# Designing a Minibinder Against a Greasy Strand-and-Helix Surface

A binder for this site had to cover a broad hydrophobic surface whose rim carried charges of both signs. Greasy side chains could gain by burying themselves there, but any polar or charged group buried with them needed a partner. The target was a DUF123 domain-containing protein from Candidatus Thermoplasmatota, and the binder was a helical minibinder of 70 residues. The structures and binding effects described here were all computed, not measured, and any of them could be mistaken.

Target sequence: MFGKRSLGPGVTYILFLELPEPGWIGVGSLGDVYFRDGVYVYVGRARSNPEARIRRHILGPGKKRWHIDSLREHAEPLGLILMPGAWWESVVASYLSEVYLPIPGFGGTDIGSSTLFYLGKEFDPLQVLELLEEKFSKVEFADHVI

Starting binder sequence: MLKKELFQMMKKFAKAPKDDKVFEEVAKRAEKNGVDTSKYIKAYKKTKSPTIKGLIVTFLLFLDYKKKLQ

Here is the predicted structure of the unmutated complex.
Amino acid sequence: MFGKRSLGPGVTYILFLELPEPGWIGVGSLGDVYFRDGVYVYVGRARSNPEARIRRHILGPGKKRWHIDSLREHAEPLGLILMPGAWWESVVASYLSEVYLPIPGFGGTDIGSSTLFYLGKEFDPLQVLELLEEKFSKVEFADHVI
Amino acid sequence: MLKKELFQMMKKFAKAPKDDKVFEEVAKRAEKNGVDTSKYIKAYKKTKSPTIKGLIVTFLLFLDYKKKLQ
Repeated sequence: MFGKRSLGPGVTYILFLELPEPGWIGVGSLGDVYFRDGVYVYVGRARSNPEARIRRHILGPGKKRWHIDSLREHAEPLGLILMPGAWWESVVASYLSEVYLPIPGFGGTDIGSSTLFYLGKEFDPLQVLELLEEKFSKVEFADHVI
Repeated sequence: MLKKELFQMMKKFAKAPKDDKVFEEVAKRAEKNGVDTSKYIKAYKKTKSPTIKGLIVTFLLFLDYKKKLQ
């Protein structure tokens, strides 16, 4: 799948959010969803206007457009990892689902496919990076060196 | 606010770094701004993947930027 042109259009990003208090949050068509306090990781993509998309996650949404906007209103952004190419989103989400608890239905994907995950009470972005390194170096990311 | 310059720098450095100088400068600056860099320095030195090194740089750039907003 990955070639010498490691870049597709757009970007994939991994956003870390801290929810300081547990509670029920209305998430559009999902209705009220209960969130534990702690750290979440969200995998997103942006093709046509990635700067604007990432900006809204950092500064907070004005008008809510995506499920993640509802959580962001209550949570503080702790970190962001940027990857060139929008097509990484489903791959990264699949890898995270092997380790972390998915929030069902989030992001408009099918059952068992989510873009939001609960990491626990501690902010450990290096665990995410180690997972990516393990998965990518085997086949897809590191082995497509020019 | 997220300036165009920050996004362009993050996008640029998401690619594999050509040498370690960029990481060292970003980490030093982030540390001065109050970011706890010790574990990210260790991770950067441990990985053999130039791509993962680039991702660590983008992460530190974001943390540094966030500290400047405070």

On the target, the strand residues L78 to P84 formed the middle of the site. On one side lay a helix containing E51, I54, R55 and I58; on the other lay a helix containing L126, L129, L132, E133 and F136. The binder's first helix faced the former with F7 and M10, its third helix placed Y40 near P125 and L126, and its fourth ran F59 and F62 along the strands. Each variant below was compared with the parent sequence, meaning the best design up to that point.

## 1. S49D

The S49D variant was predicted to bind the target better. S49 sat in the loop before the binder's fourth helix and had no lasting contact with the target. D49 came up against the target's E133, a pairing of like charges that does not explain a gain. Changes nearby offered a more plausible source: the binder's I52 now also touched L132 and F136, and T58 formed a hydrogen bond to the backbone of L82, although T51 lost F141. D49 was carried forward into the parent sequence.

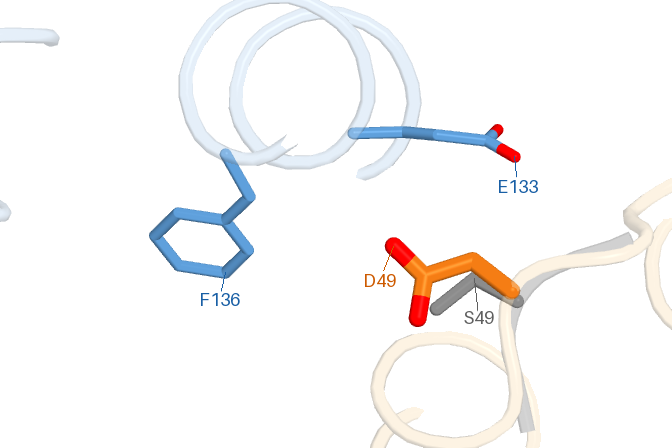
Close-up of S49D, with the old side chain in gray, the new one in orange and target residues E133 and F136 in blue. These views use one predicted model apiece and draw its polar contacts as dashes; the discussion ignores those that don't recur across predictions.

## 2. Y40F

The Y40F variant was scored against the parent sequence, and its predicted binding was judged far worse. Y40, on the binder's third helix, lay against the target's P125 and L126, and F40 kept both contacts. A14 even gained a contact with P84. The replacement removed only a hydroxyl group, and no hydrogen bond from it to the target had been seen, so the contacts do not explain the size of the loss. Y40 stayed.

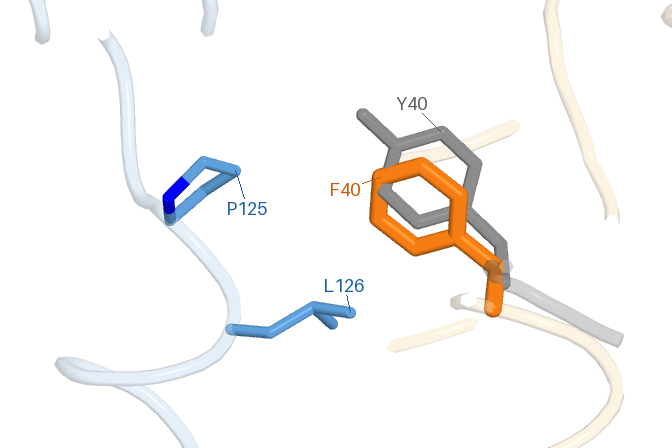
Close-up of Y40F beside target residues P125 and L126.

## 3. T58W

For binding to the target, T58W was predicted to be strongly detrimental. T58, on the binder's fourth helix, touched the target's L82 and hydrogen-bonded to its backbone. With W58, the model could not place the binder reliably, so no new contacts can be described. Tryptophan is far larger than threonine, and its bulk may not have fitted where the small side chain had sat. T58 was kept.

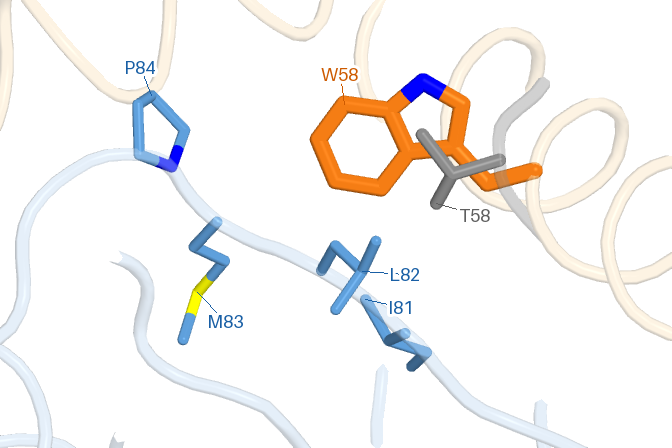
Close-up of T58W near target residues I81, L82, M83 and P84.

## 4. K4E

The K4E variant was predicted to bind the target about as well as the parent sequence. The binder's K4, on its first helix, rested against the target's E51. E4 turned the charge around and made only slight contact with R55. Both residues had an oppositely charged neighbor on the target, which may be why reversing the charge mattered little. The parent sequence kept K4.

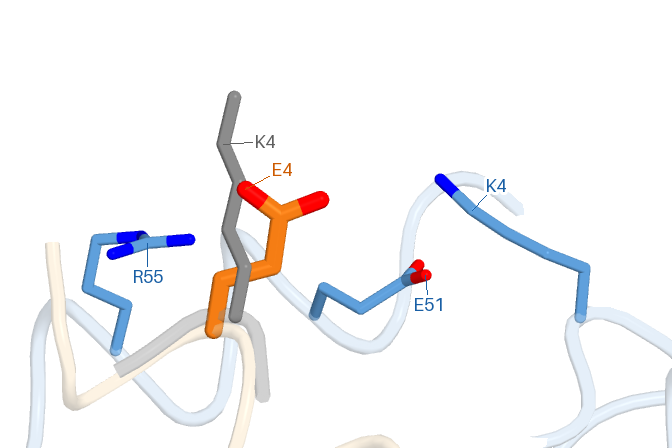
Close-up of K4E, with the target's own K4, E51 and R55 drawn.

## 5. I52M

The I52M variant was compared with the parent sequence, and its predicted binding was judged worse. I52, on the binder's fourth helix, touched the target's L132, E133 and F136. M52 kept E133 and reached L129, but lost L132 and F136. Around it, L55 let go of L129 while K66 gained L78. Methionine is hydrophobic too, but its longer, more flexible chain probably filled this spot less well than the compact, branched isoleucine. I52 remained.

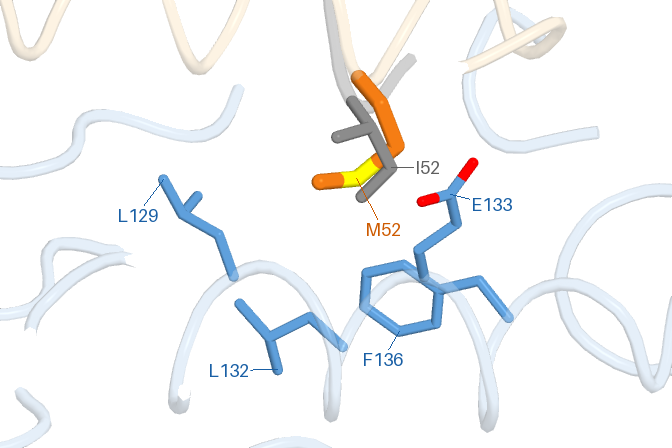
Close-up of I52M among target residues L129, L132, E133 and F136.

## 6. K3Q

For binding to the target, K3Q was predicted to be neutral. K3, near the start of the binder's first helix, had only a slight contact with the target's E51. Q3 lay against R55 instead, and F7 gained a contact with V11. The replacement gave up a positive charge but stayed polar, and the small gains in contact did not translate into better predicted binding. K3 stayed in the parent sequence.

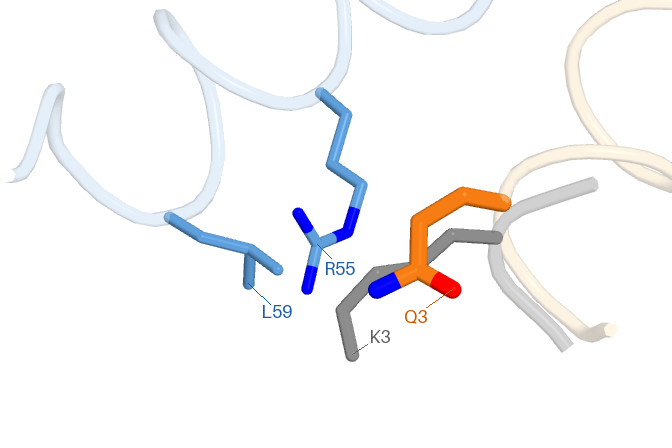
Close-up of K3Q near target residues R55 and L59.

## 7. T47S and I52L

The variant combining T47S and I52L was predicted to bind the target far worse. In the parent sequence, T47, in the loop before the fourth helix, hydrogen-bonded to the target's E133, while I52 touched L132, E133 and F136. Neither new side chain could be placed with any confidence. Both replacements were chemically mild, and since they were made together, the loss cannot be assigned to either. T47 and I52 were retained.

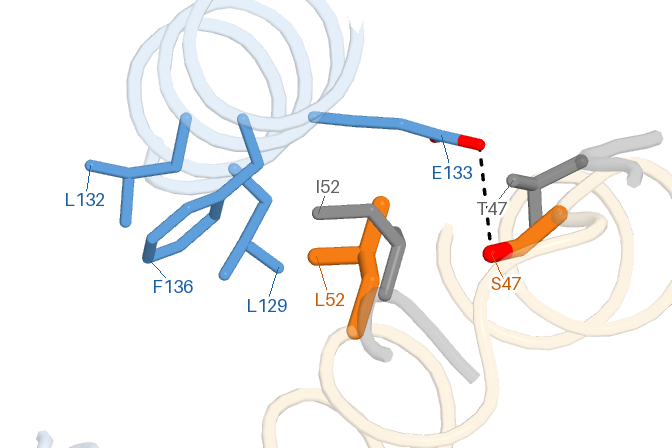
Close-up of T47S and I52L near target residues L129, L132, E133 and F136.

## 8. T51L and L55S

The variant carrying T51L and L55S was scored against the parent sequence, and its predicted binding was judged better. Both positions lay on the binder's fourth helix. T51 had touched the target's F2 and F136; L51 touched M83 and F136. L55 had covered I81, M83 and L129, whereas S55 kept only L129. Elsewhere, D49 formed a salt bridge with R5. The larger hydrophobic side chain at 51 may have made up for the surface given up at 55, but the two effects were never separated. Both replacements joined the parent sequence.

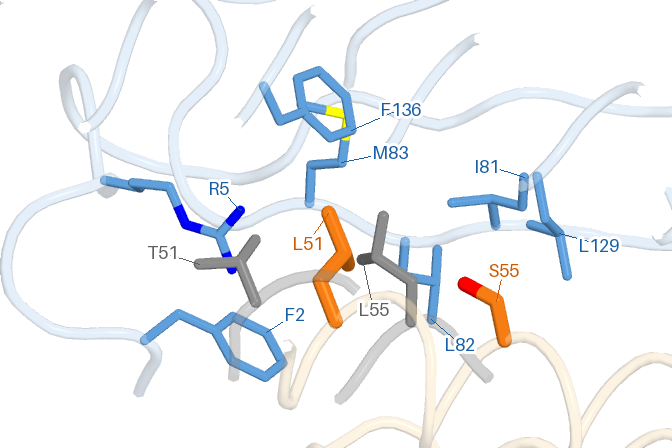
Close-up of T51L and L55S with target residues F2, R5, I81, L82, M83, L129 and F136.

## 9. F62I

For binding to the target, F62I was predicted to be strongly detrimental. F62, on the binder's fourth helix, spread across the target's I58, P77, L78, G79 and L80. I62 kept only G79 and L80, and the whole binder shifted. K3 lost L59, M10 lost L80, and the salt bridge between D49 and R5 disappeared. Isoleucine is greasy but smaller than phenylalanine, and probably could not cover the same surface. F62 was kept.

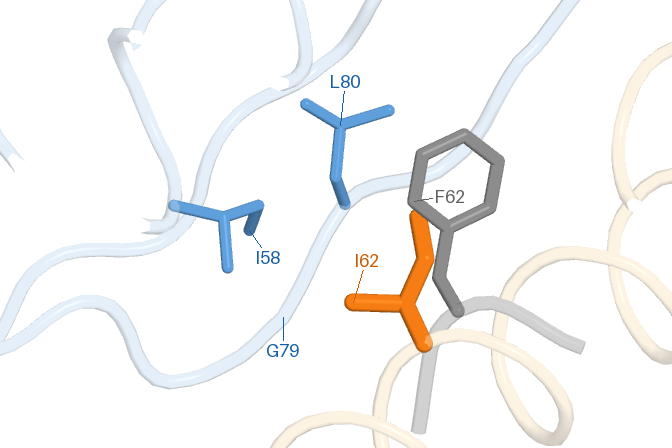
Close-up of F62I near target residues I58, G79 and L80, with the old binder laid onto the new pose.

## 10. I56V

The I56V variant was predicted to bind the target about as well as the parent sequence. I56, on the binder's fourth helix, made slight contact with the target's L126 and L129, and V56 made slight contact with L129 alone. K3 gained R55 and L51 gained P84. Valine is a slightly smaller version of the same branched, hydrophobic side chain, so little was likely to change at a position that contributed so little contact. The parent sequence kept I56.

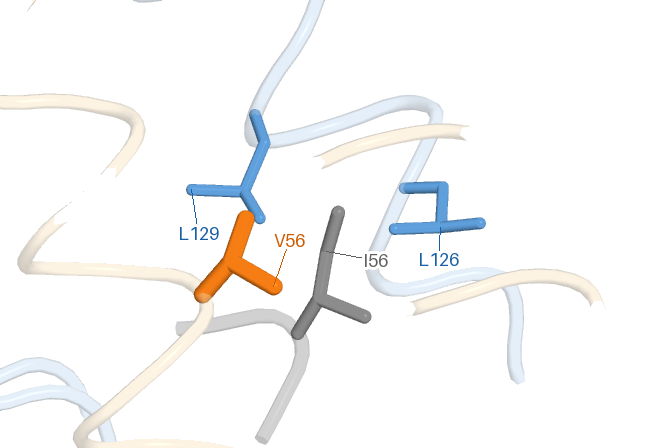
Close-up of I56V beside target residues L126 and L129.

## 11. A14G and I52M

The variant combining A14G and I52M was compared with the parent sequence, and its predicted binding was judged worse. A14, on the binder's first helix, had a slight contact with the target's L82; G14 had slight contacts with H144 and I146. M52 touched L129 and E133, just as I52 had in this parent. The binder shifted, M10 exchanged L80 for V11, L51 gained P84, and A43 lost L126. K3 also moved close to R55, bringing two positive charges together. I52M had been unfavorable alone in an earlier parent, but the share due to A14G is unknown. Neither replacement was kept.

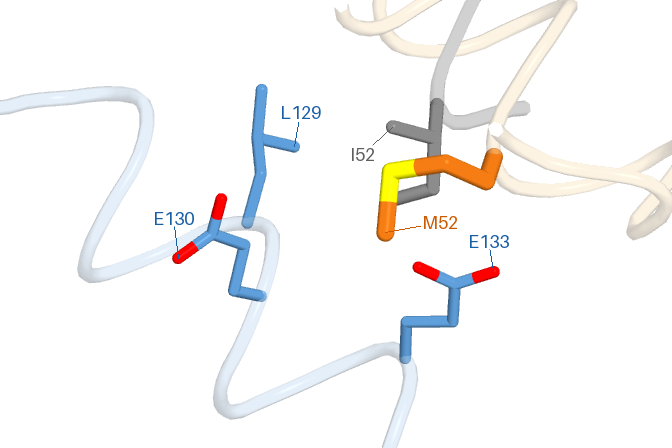
Close-up of I52M near target residues L129, E130 and E133.

## 12. A14L and L51D

For binding to the target, A14L and L51D together were predicted to be strongly detrimental. L14 made fuller contact with the target's L82 than A14 had. L51 had rested on M83 and F136; D51 instead touched M1 and F2 and hydrogen-bonded to the backbone of M1, F2 and G3. The binder shifted, losing the T47 hydrogen bond to E133, the salt bridge between D49 and R5, and the contact of F59 with F123. T58 now hydrogen-bonded to the backbone of L80, and L63 reached F123. A charge in place of a greasy side chain at 51 is a plausible cause, though A14L was not tested alone. A14 and L51 stayed.

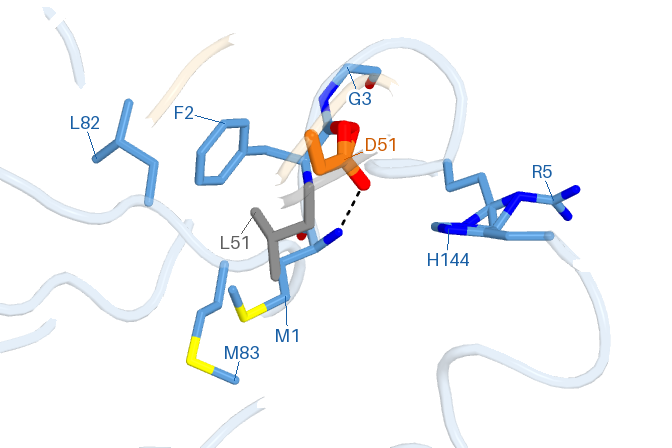
Close-up of L51D near target residues M1, F2, G3, R5, L82, M83 and H144.

## 13. F62Y and K66E

The variant with F62Y and K66E was predicted to bind the target far worse. F62 covered the target's I58, P77, L78, G79 and L80, and K66, farther along the same helix, formed a salt bridge with E18. The new side chains could not be placed reliably. Y62 would bring a polar hydroxyl to a greasy surface, and E66 would set a negative charge where E18 had been paired with a positive one. Either could have hurt, and the pair does not show which did. Both parent residues remained.

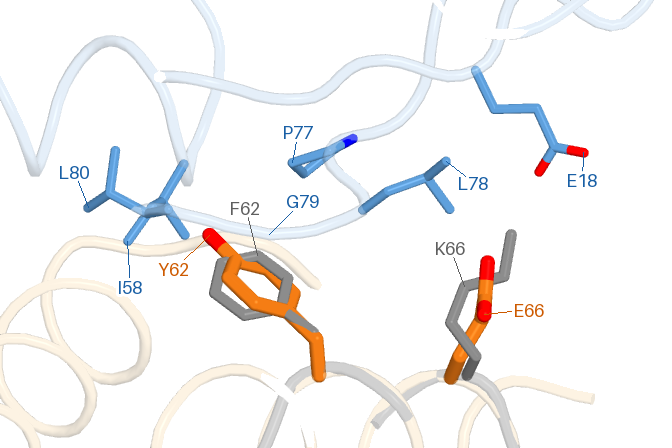
Close-up of F62Y and K66E near target residues E18, I58, P77, L78, G79 and L80, laid onto the earlier design's pose.

## 14. Y40R

The Y40R variant was scored against the parent sequence, and its predicted binding was judged far worse. Y40 lay against the target's P125 and L126. No dependable position was found for the binder with R40. Arginine replaces an aromatic ring with a long, charged chain, which was probably a poor match for a proline and a leucine. Y40 was kept once more.

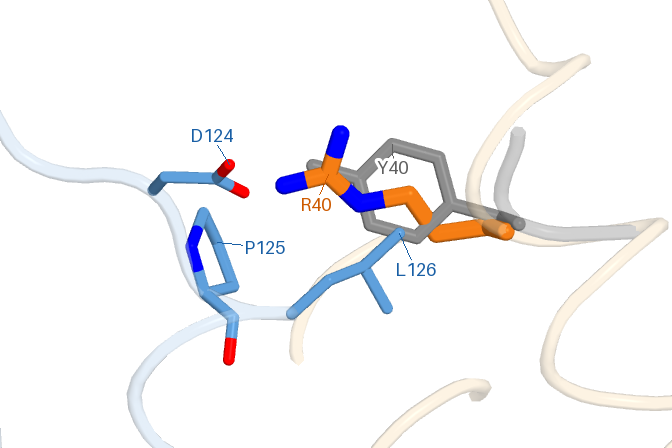
Close-up of Y40R near target residues D124, P125 and L126, laid onto the earlier design's pose.

## 15. K3V

For binding to the target, K3V was predicted to be strongly beneficial. In this parent, K3 touched the target's L59 and formed a salt bridge with E76, but also sat close to the like-charged R72. V3 settled against E51, I54 and R55. L2 gained I58, while F7 and M10 both gained V11; M10 lost L80, and D49 lost its salt bridge with R5. A small hydrophobic side chain probably suited the greasy part of this helix better than a charged one, enough to outweigh two lost salt bridges. V3 entered the parent sequence.

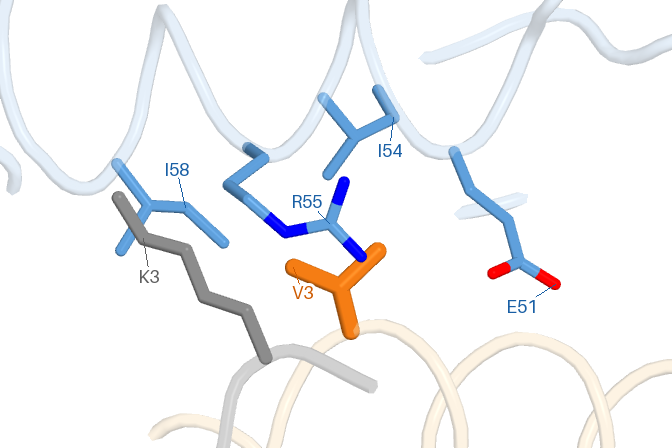
Close-up of K3V near target residues E51, I54, R55 and I58, with the old binder laid onto the new pose.

## 16. G54A and F59I

The variant combining G54A and F59I was predicted to bind the target worse. Position 54, on the binder's fourth helix, had no lasting target contact before or after. F59 had touched the target's F16, G79, I81, F123 and P125; I59 kept I81 and P125 and gained L129. S55 exchanged I81 for L129, and M10 lost M83. The smaller side chain at 59 covered less of the target, but G54A may have contributed in a way the contacts do not reveal. G54 and F59 stayed.

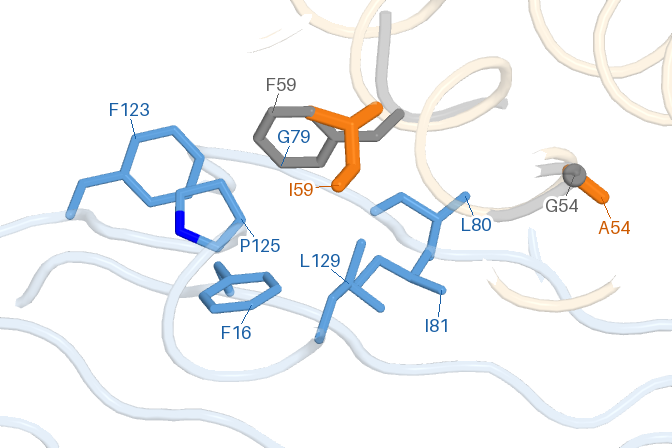
Close-up of G54A and F59I near target residues F16, G79, L80, I81, F123, P125 and L129.

## 17. F59I and L63M

The variant with F59I and L63M was compared with the parent sequence, and its predicted binding was judged equivalent. This time I59 kept the target's G79, I81 and P125 and gained L80, losing only F16 and F123. L63, one turn along the helix, gave up a slight contact with L78 when it became M63. Y40 gained P125, S55 gained L129, and P17 lost F2. Fuller coverage by I59 may explain why this pair fared better than the previous one, though L63M could also have compensated. The parent sequence was unchanged.

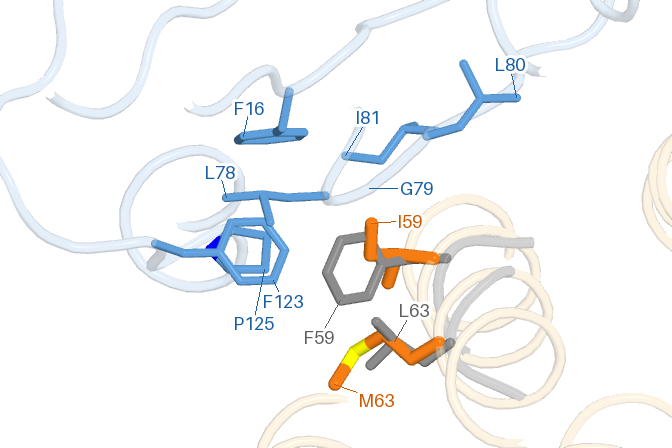
Close-up of F59I and L63M near target residues F16, L78, G79, L80, I81, F123 and P125.

## 18. K15Y and T58Y

For binding to the target, K15Y and T58Y together were predicted to be strongly detrimental. K15, on the binder's first helix, made slight contact with the target's G3, while Y15 lay against L7. Y58 still touched L82 but lost the hydrogen bond that T58 had made to its backbone. M10 also lost M83, P17 lost F2, and L51 lost W88. The lost hydrogen bond and the larger ring at 58 are plausible causes, but K15Y was never tested alone. K15 and T58 were retained.

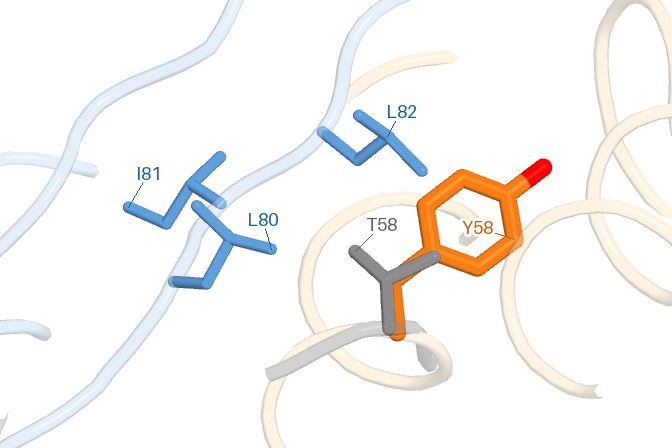
Close-up of T58Y near target residues L80, I81 and L82.

## 19. Y40F and T58H

The variant combining Y40F and T58H was predicted to bind the target worse. F40 touched P125 as well as the L126 already met by Y40. H58 kept the hydrogen bond to the backbone of L82 and added a contact with I81. Near the binder's start, V3 exchanged E51 and I54 for I58 and L59, K4 gained E51, and L2 lost I58. The local contacts at 40 and 58 therefore do not explain the loss, and the two replacements cannot be separated. Y40 and T58 stayed.

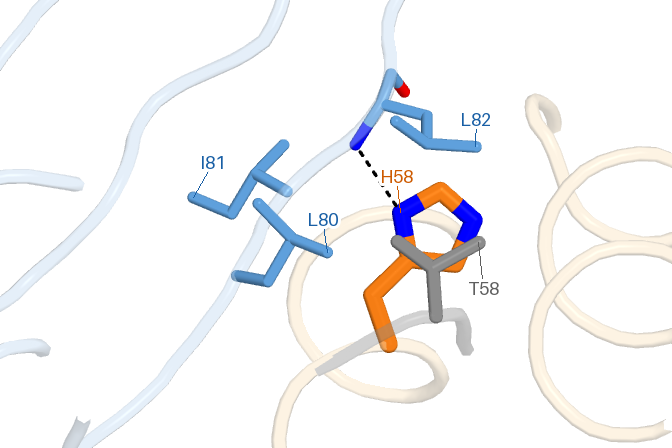
Close-up of T58H near target residues L80, I81 and L82.

## The best design

The best design was the last parent sequence, which combined K3V, S49D, T51L and L55S. It was predicted to bind far better than the starting binder.

Final binder sequence: MLVKELFQMMKKFAKAPKDDKVFEEVAKRAEKNGVDTSKYIKAYKKTKDPLIKGSIVTFLLFLDYKKKLQ

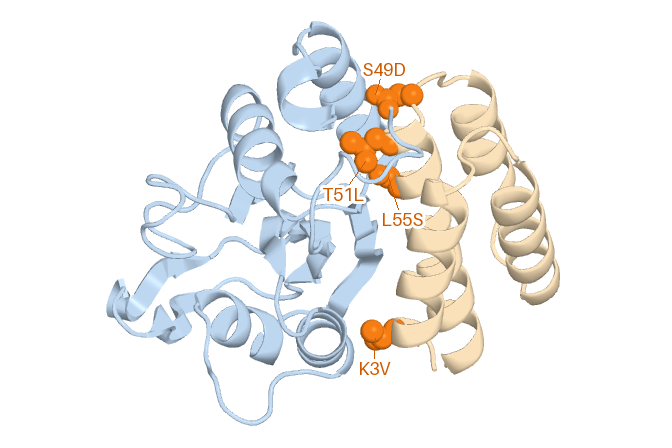
The whole final complex, with the target in pale blue, the binder in pale orange and the side chains that differ from the start as orange spheres.

## What this target wants from a binder

The predictions favored a binder that laid hydrophobic side chains over the target's strands and flanking helices. F62 seemed central: it covered I58 and L78 to L80, and isoleucine there was much worse. Tyrosine also failed, though only alongside K66E. At 59, phenylalanine made broad contact, but isoleucine was tolerated in one pair and not in another, so the need for an aromatic ring there is uncertain.

Position 40 favored tyrosine. Arginine and phenylalanine each scored far worse alone, and the importance of the hydroxyl remains unexplained. Position 58 favored threonine, small enough to sit beside L82 and able to hydrogen-bond to its backbone. Tryptophan failed alone, while tyrosine and histidine failed in pairs. Position 52 favored isoleucine: methionine was worse alone, and leucine failed only together with T47S.

Near the binder's start, valine at 3 was strongly favored over lysine, while glutamine had been neutral in an earlier parent. Leucine at 51 and serine at 55 were favored as a pair, and aspartate at 51 did badly in combination with A14L. Aspartate at 49 was favored over serine, for reasons the contacts leave unclear. Positions 4 and 56 tolerated the changes tried.

The predictions thus advise against placing charge on the greasy center, trimming F62, or crowding position 58. They also warn that keeping the same contacts does not guarantee the same predicted binding, as Y40F showed.